# Fitting a minibinder to an mRNA interferase

This site on an mRNA interferase from Hyphomicrobiales poses a problem of mixed chemistry. Tryptophan, methionine and proline side chains lie among arginines, carboxylates and exposed backbone, so a binder has to cover greasy surface without stranding the polar groups beside it.

The target sequence: MTRPIGGRPLAAKPGDYCPEAGDVIWIDLDPTLGHEQSGRRPAIVVSPRSYNAVAGLCVICPITSRVRGYPFEAVLPEGASVRGVVLADQPRSISWEKRPIMPAGRAPDALLTEVRERLAALLGIE

The starting binder, 66 residues long with three helices: QKGPKIKLSKKFRKDLRKLALRYRKEYADEQPGMTEKQFDSAVQQMLERAEVDEAFRKFMKRKMKQ

All the structures and outcomes here come from computation, and none has been measured. Each design is made from, and compared with, the current lead, which at first is the starting binder.

## Helix 1 and its neighbours

The first design combines the swaps M34E and Q38W, and is predicted to bind less tightly than the lead. Binder M34, in the loop after helix 1, only grazes target S81 and R83, while Q38 on helix 2 rests against that arginine. The variant cannot be placed reliably, so it is unclear whether the new charge or the bulky indole is responsible.

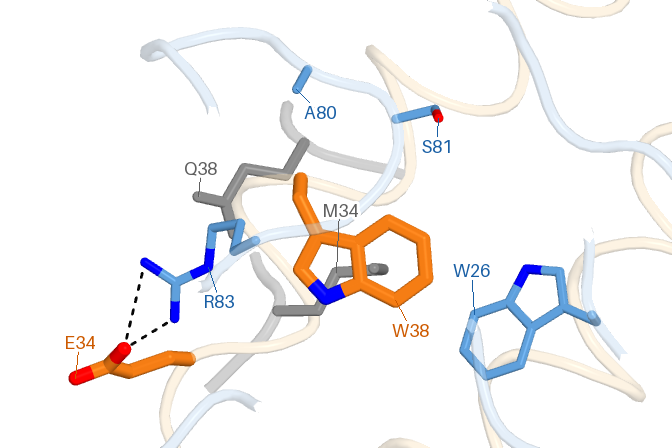
M34E and Q38W near target W26, S81 and R83, with old side chains gray, new ones orange and target residues blue. Dashes in these pictures mark polar contacts in a single prediction; only those that persist from model to model count as bonds in the text.

Modelled with the target, the E30T and Q31T design seems a far weaker binder. In the lead, E30 makes a salt bridge with target R41, while Q31 nestles among target W26, P42, V82 and R83 and hydrogen-bonds to the R83 backbone. No dependable arrangement emerges for the variant, but threonine is probably too short for either job.

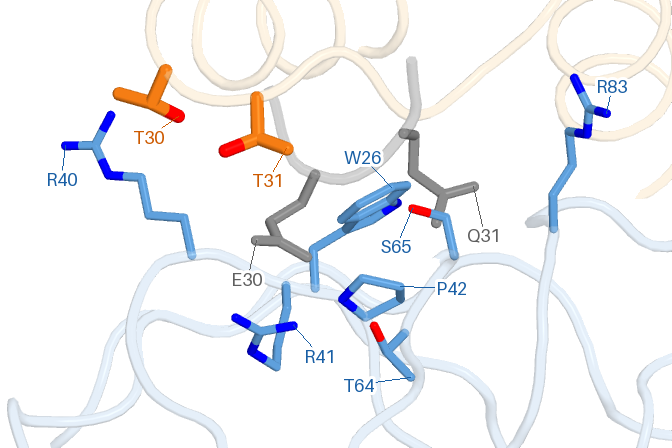
E30T and Q31T, laid onto the earlier pose, near target W26, R41, P42 and R83.

By the model's reckoning, L19P with F59W gives a much weaker binder. Binder L19 touches target M102, and F59, on helix 3, lies against target Y17 and P103. Proline could distort helix 1, or tryptophan could crowd its neighbours, but the variant's placement is too uncertain to tell.

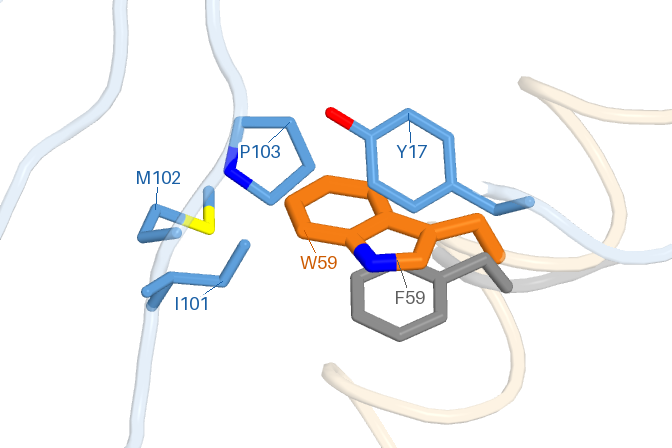
F59W, laid onto the earlier pose, beside target Y17, M102 and P103.

## The charged contacts of helices 1 and 2

Engineered into the lead, Y27D and R49A are predicted to loosen binding greatly, leaving no well-defined complex. Binder Y27 had covered target W26, R40 and R41, and binder R49 had paired with target D23. Aspartate might suit the arginines in charge, but it can hardly replace a ring, and alanine cannot form a salt bridge.

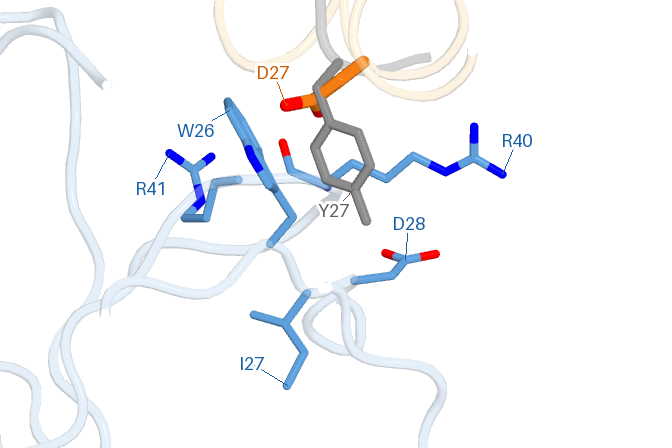
Y27D, laid onto the earlier pose, near target W26, R40 and R41.

For R49H alone, predicted affinity falls steeply from the lead's, and the binding geometry is uncertain. Histidine is shorter than arginine and mostly neutral. This single swap suggests that the binder needs reach and positive charge here to engage target D23.

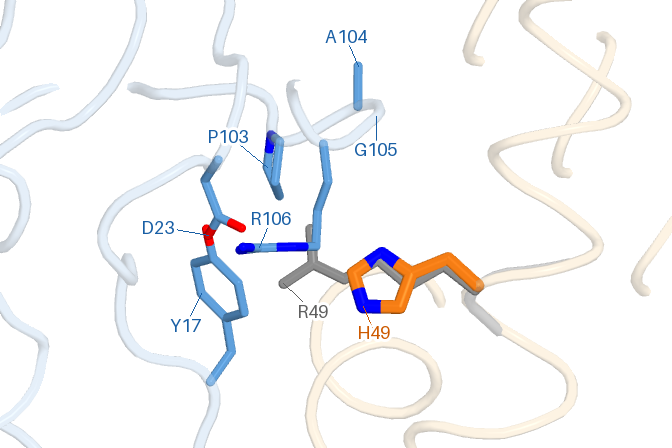
Binder R49H, laid onto the earlier pose, near target Y17, D23 and R106.

Taken together, E30G and F59Y are expected to make binding far weaker. Glycine removes the carboxylate that meets target R41 and may fray helix 1, while tyrosine adds a hydroxyl to the ring facing target Y17 and P103. Without a trustworthy structure, either remains a possible cause.

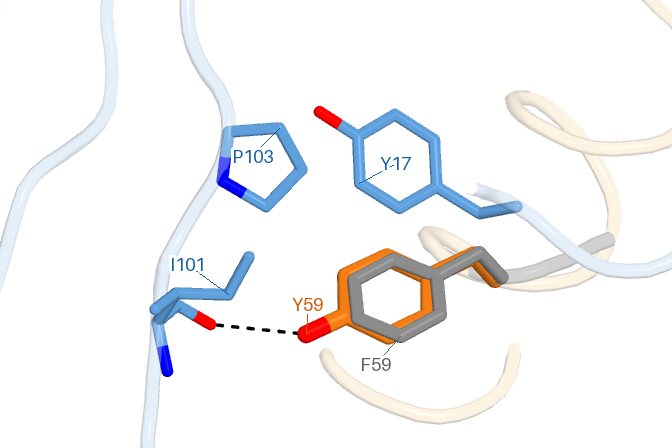
F59Y beside target Y17, I101 and P103.

## The N-terminus and helix 3

The K2Y and A55G design, modelled in the complex, is seemingly a stronger binder. K2 had no steady partner, whereas Y2 hydrogen-bonds to target E20. A55 had leaned on target D16, and G55 instead makes a backbone-to-backbone hydrogen bond with target Y17, perhaps because losing the methyl allows a closer approach. Binder R62 also gains a salt bridge with target D16. Neither swap can be credited separately, and both pass into the new lead.

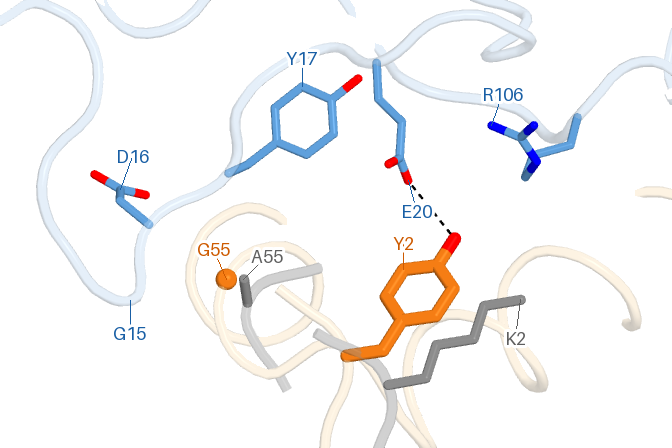
K2Y and A55G with target D16, Y17 and E20.

The model judges F56Y a stronger binder than that lead. The ring stays against target Y17 and P103, and the added hydroxyl reaches the P103 backbone, a plausible source of the gain. Elsewhere, binder M46 and K63 take up contact with target M102 as L19 leaves it, the G55 bond shifts to target G15, and the R62 salt bridge opens. F56Y is carried forward.

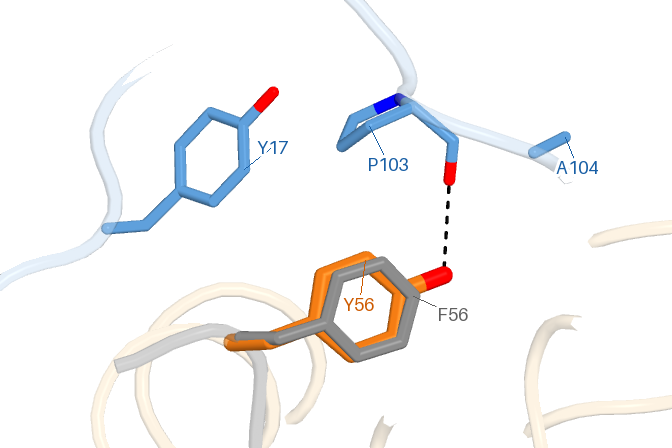
F56Y beside target Y17, P103 and A104.

## The face of helix 2

Built into the current lead, S41T and M46N are expected to tighten binding. Position 41 trades a hydrogen bond to the backbone of target G79 for contact with target S81. M46 had lain against target M102 and A104, whereas N46 hydrogen-bonds to the backbone of target P103 and G105, so an amide seems well matched to this strand. Binder L19 returns to target M102, and binder R49 reaches the backbone of target C18, though it also nears the target's own R49. The hydrogen bonds from binder G55 and Y56 are lost. Both swaps join the lead, their separate contributions unknown.

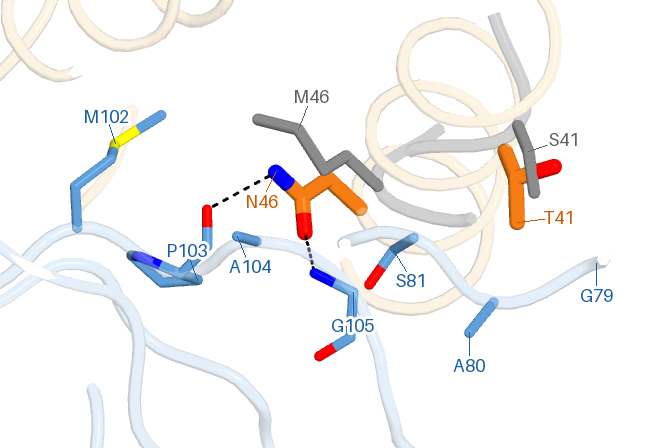
S41T and M46N with target G79, S81, P103 and G105.

With Q38D, predicted affinity declines. Binder Q38 now only brushes the target loop from E78 to R83, and aspartate adds a salt bridge with R83. However, binder Y27 loses contact with target R41, and binder E30 and P32 lose backbone hydrogen bonds to target S65 and R83. The new ion pair apparently costs more nearby than it returns.

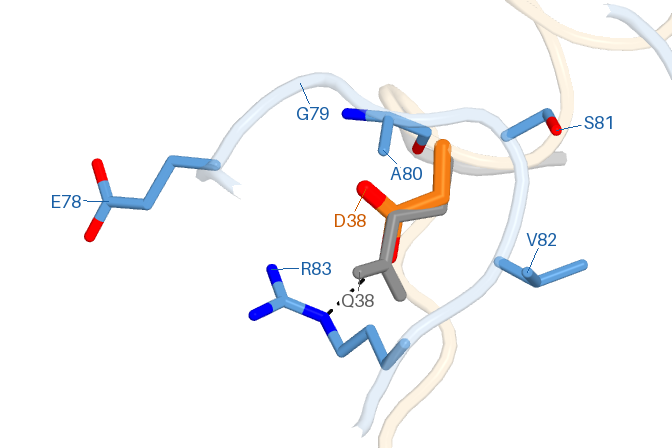
Q38D beside the target loop from E78 to R83.

## Around the target's tryptophan

As a pair, Y27F and Q31Y are predicted to weaken binding greatly. F27 keeps target W26, I27 and R40 but loses R41. Y31 retains the bond to the target's R83 backbone, yet no longer nestles against V82 and R83. Binder Y23 also leaves target W26, and binder E30 loses its salt bridge with target R41. The missing hydroxyl, the extra bulk or both seem to unsettle this cluster.

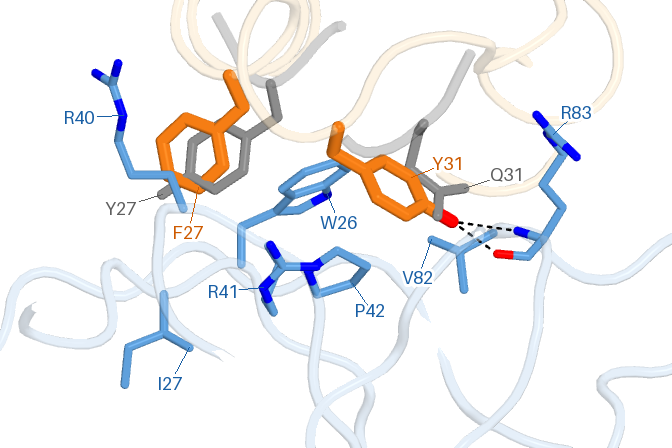
Y27F and Q31Y among target W26, R40, R41, P42 and R83.

Modelled on the target, Y27M with Q31Y also looks a much weaker binder. Methionine reaches target W26, R40 and R41 but misses I27. Y31 moves from target W26 and V82 toward T64 and S65, while binder M34 and A42 let go of target V82 and S81. The shared Q31Y is a natural suspect, although it is never tested alone. Its backbone bond survives both times, so that bond by itself appears insufficient.

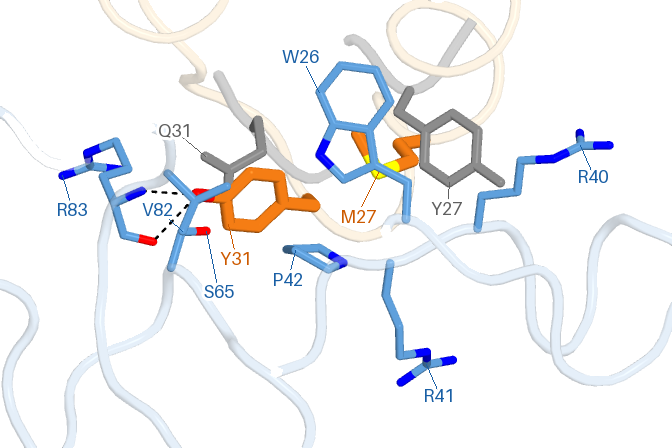
Y27M and Q31Y among target W26, R41, S65 and R83.

By the model's estimate, the Y23W and Q31L design binds far more weakly than the lead and has no settled position. Binder Y23 normally spans target W26 and M102, where an indole may be too large. Leucine at 31 is roughly glutamine's size, but its side chain cannot hydrogen-bond to the target's R83 backbone.

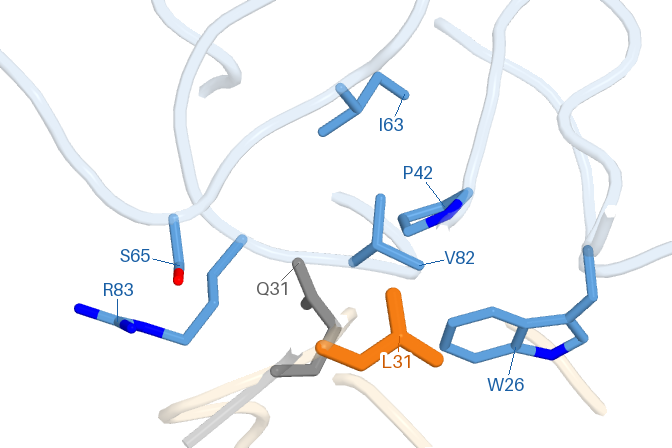
Q31L, laid onto the earlier pose, near target W26, P42, V82 and R83.

## The target's arginines

Introduced into the lead, E30K is predicted to loosen binding sharply. The glutamate lies along target R40 and R41 and pairs with the latter. The variant's contacts cannot be read reliably, but replacing attraction with repulsion is a likely explanation, consistent with the earlier designs that removed this acid.

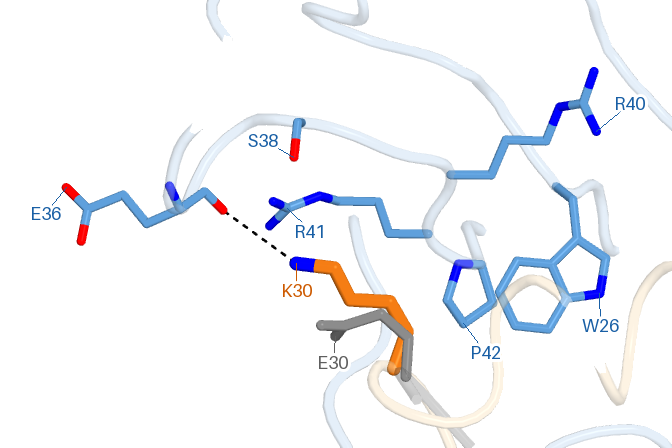
E30K near target W26, R40 and R41.

For E26W with D53Q, computed affinity drops far below the lead's. Binder E26 forms a salt bridge with target R40, and binder D53 with target R49. Both charges disappear and no convincing complex remains, which suggests that at least one pairing matters, unless the indole simply fails to fit.

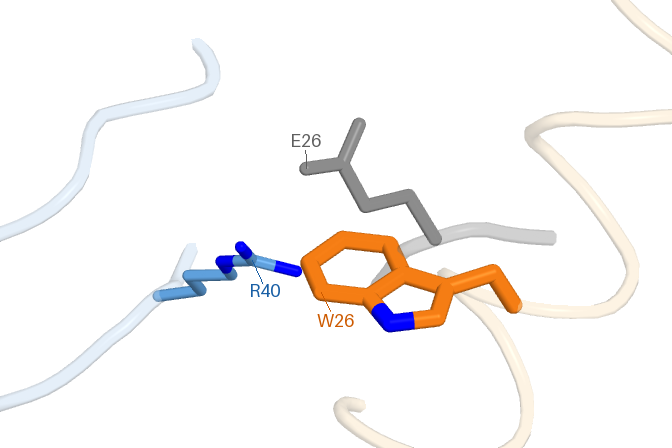
E26W, laid onto the earlier pose, beside target R40.

The Q1W and Q31T design is expected to bind much less tightly than the lead. Binder Q1 only skims target R49, whereas Q31 is lodged against target W26, P42, V82 and R83. The variant's placement is unresolved, and shortening residue 31 again seems the likelier cause, though the tryptophan cannot be cleared.

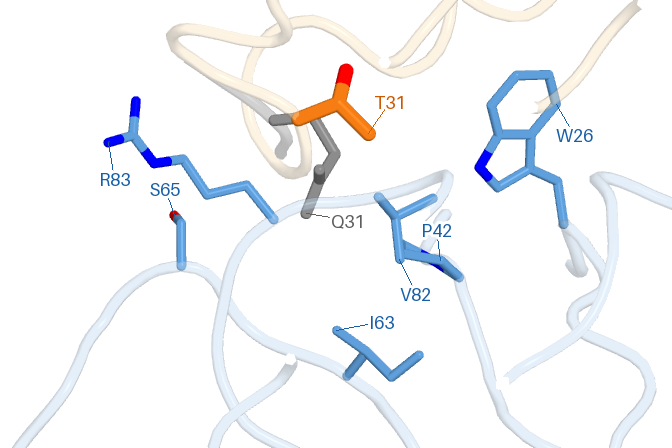
Q31T among target W26, P42, V82 and R83.

## The aromatic face of helix 3

Modelled in the complex, the Y56F and M60F design appears a stronger binder. F56 keeps target Y17 and P103, shedding a hydroxyl whose hydrogen bond had already gone. F60 covers target M102 and P103 as methionine did, and binder F59 now reaches M102 too, although binder R62 and K63 lose bonds to the target backbone. A broader ring at 60 may fill this nonpolar patch better, but neither swap is isolated. Both enter the lead.

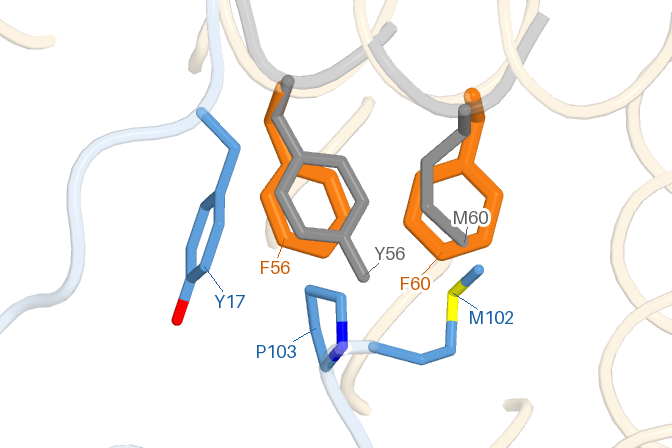
Y56F and M60F against target Y17, M102 and P103.

By the model's reckoning, F59M binds about as well as the current lead, which stays unchanged. Methionine keeps target Y17 and P103 but loses M102, while binder G55 regains its backbone bond with target Y17. A flexible hydrophobic side chain can apparently stand in for this ring.

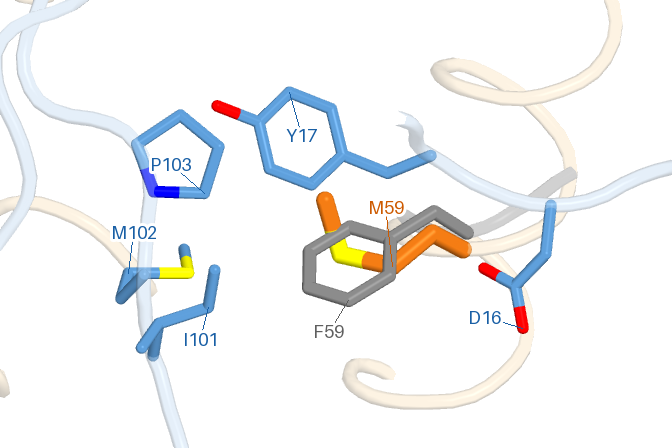
F59M beside target Y17, M102 and P103.

## The whole interface

The best design carries K2Y, S41T, M46N, A55G and M60F. It is predicted to bind far better than the start, and its interface is modelled with confidence.

Its sequence: QYGPKIKLSKKFRKDLRKLALRYRKEYADEQPGMTEKQFDTAVQQNLERAEVDEGFRKFFKRKMKQ

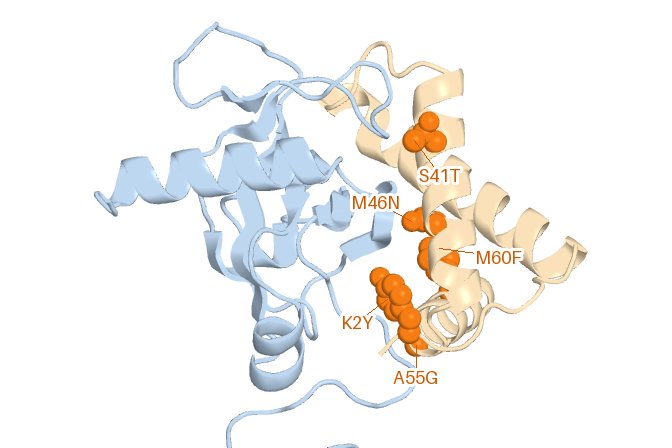
The final complex, with the target pale blue, the binder pale orange and side chains that differ from the start as orange spheres.

The predictions favor a binder that covers two nonpolar patches. Binder Y23 and Y27 sit against target W26, while L19 and the phenylalanines at 56, 59 and 60 share the surface formed by target Y17, M102 and P103. Helix 3 allows some latitude, accepting methionine at 59 and, depending on its surroundings, tyrosine at 56.

Around these patches, the predictions favor matched charges and amides that reach the target's backbone. The clearest cases are glutamate at binder 30, facing target R41, and arginine at binder 49, facing target D23. Evidence from paired swaps also supports glutamine at 31, acids at 26 and 53, asparagine at 46 with threonine at 41, and tyrosine at 2 with glycine at 55.

The changes to avoid are those that remove or reverse these charges, replace the amide at 31, or risk breaking helix 1 with proline. Even an added salt bridge, as with aspartate at 38, can lower predicted affinity when neighbouring contacts are lost along the way.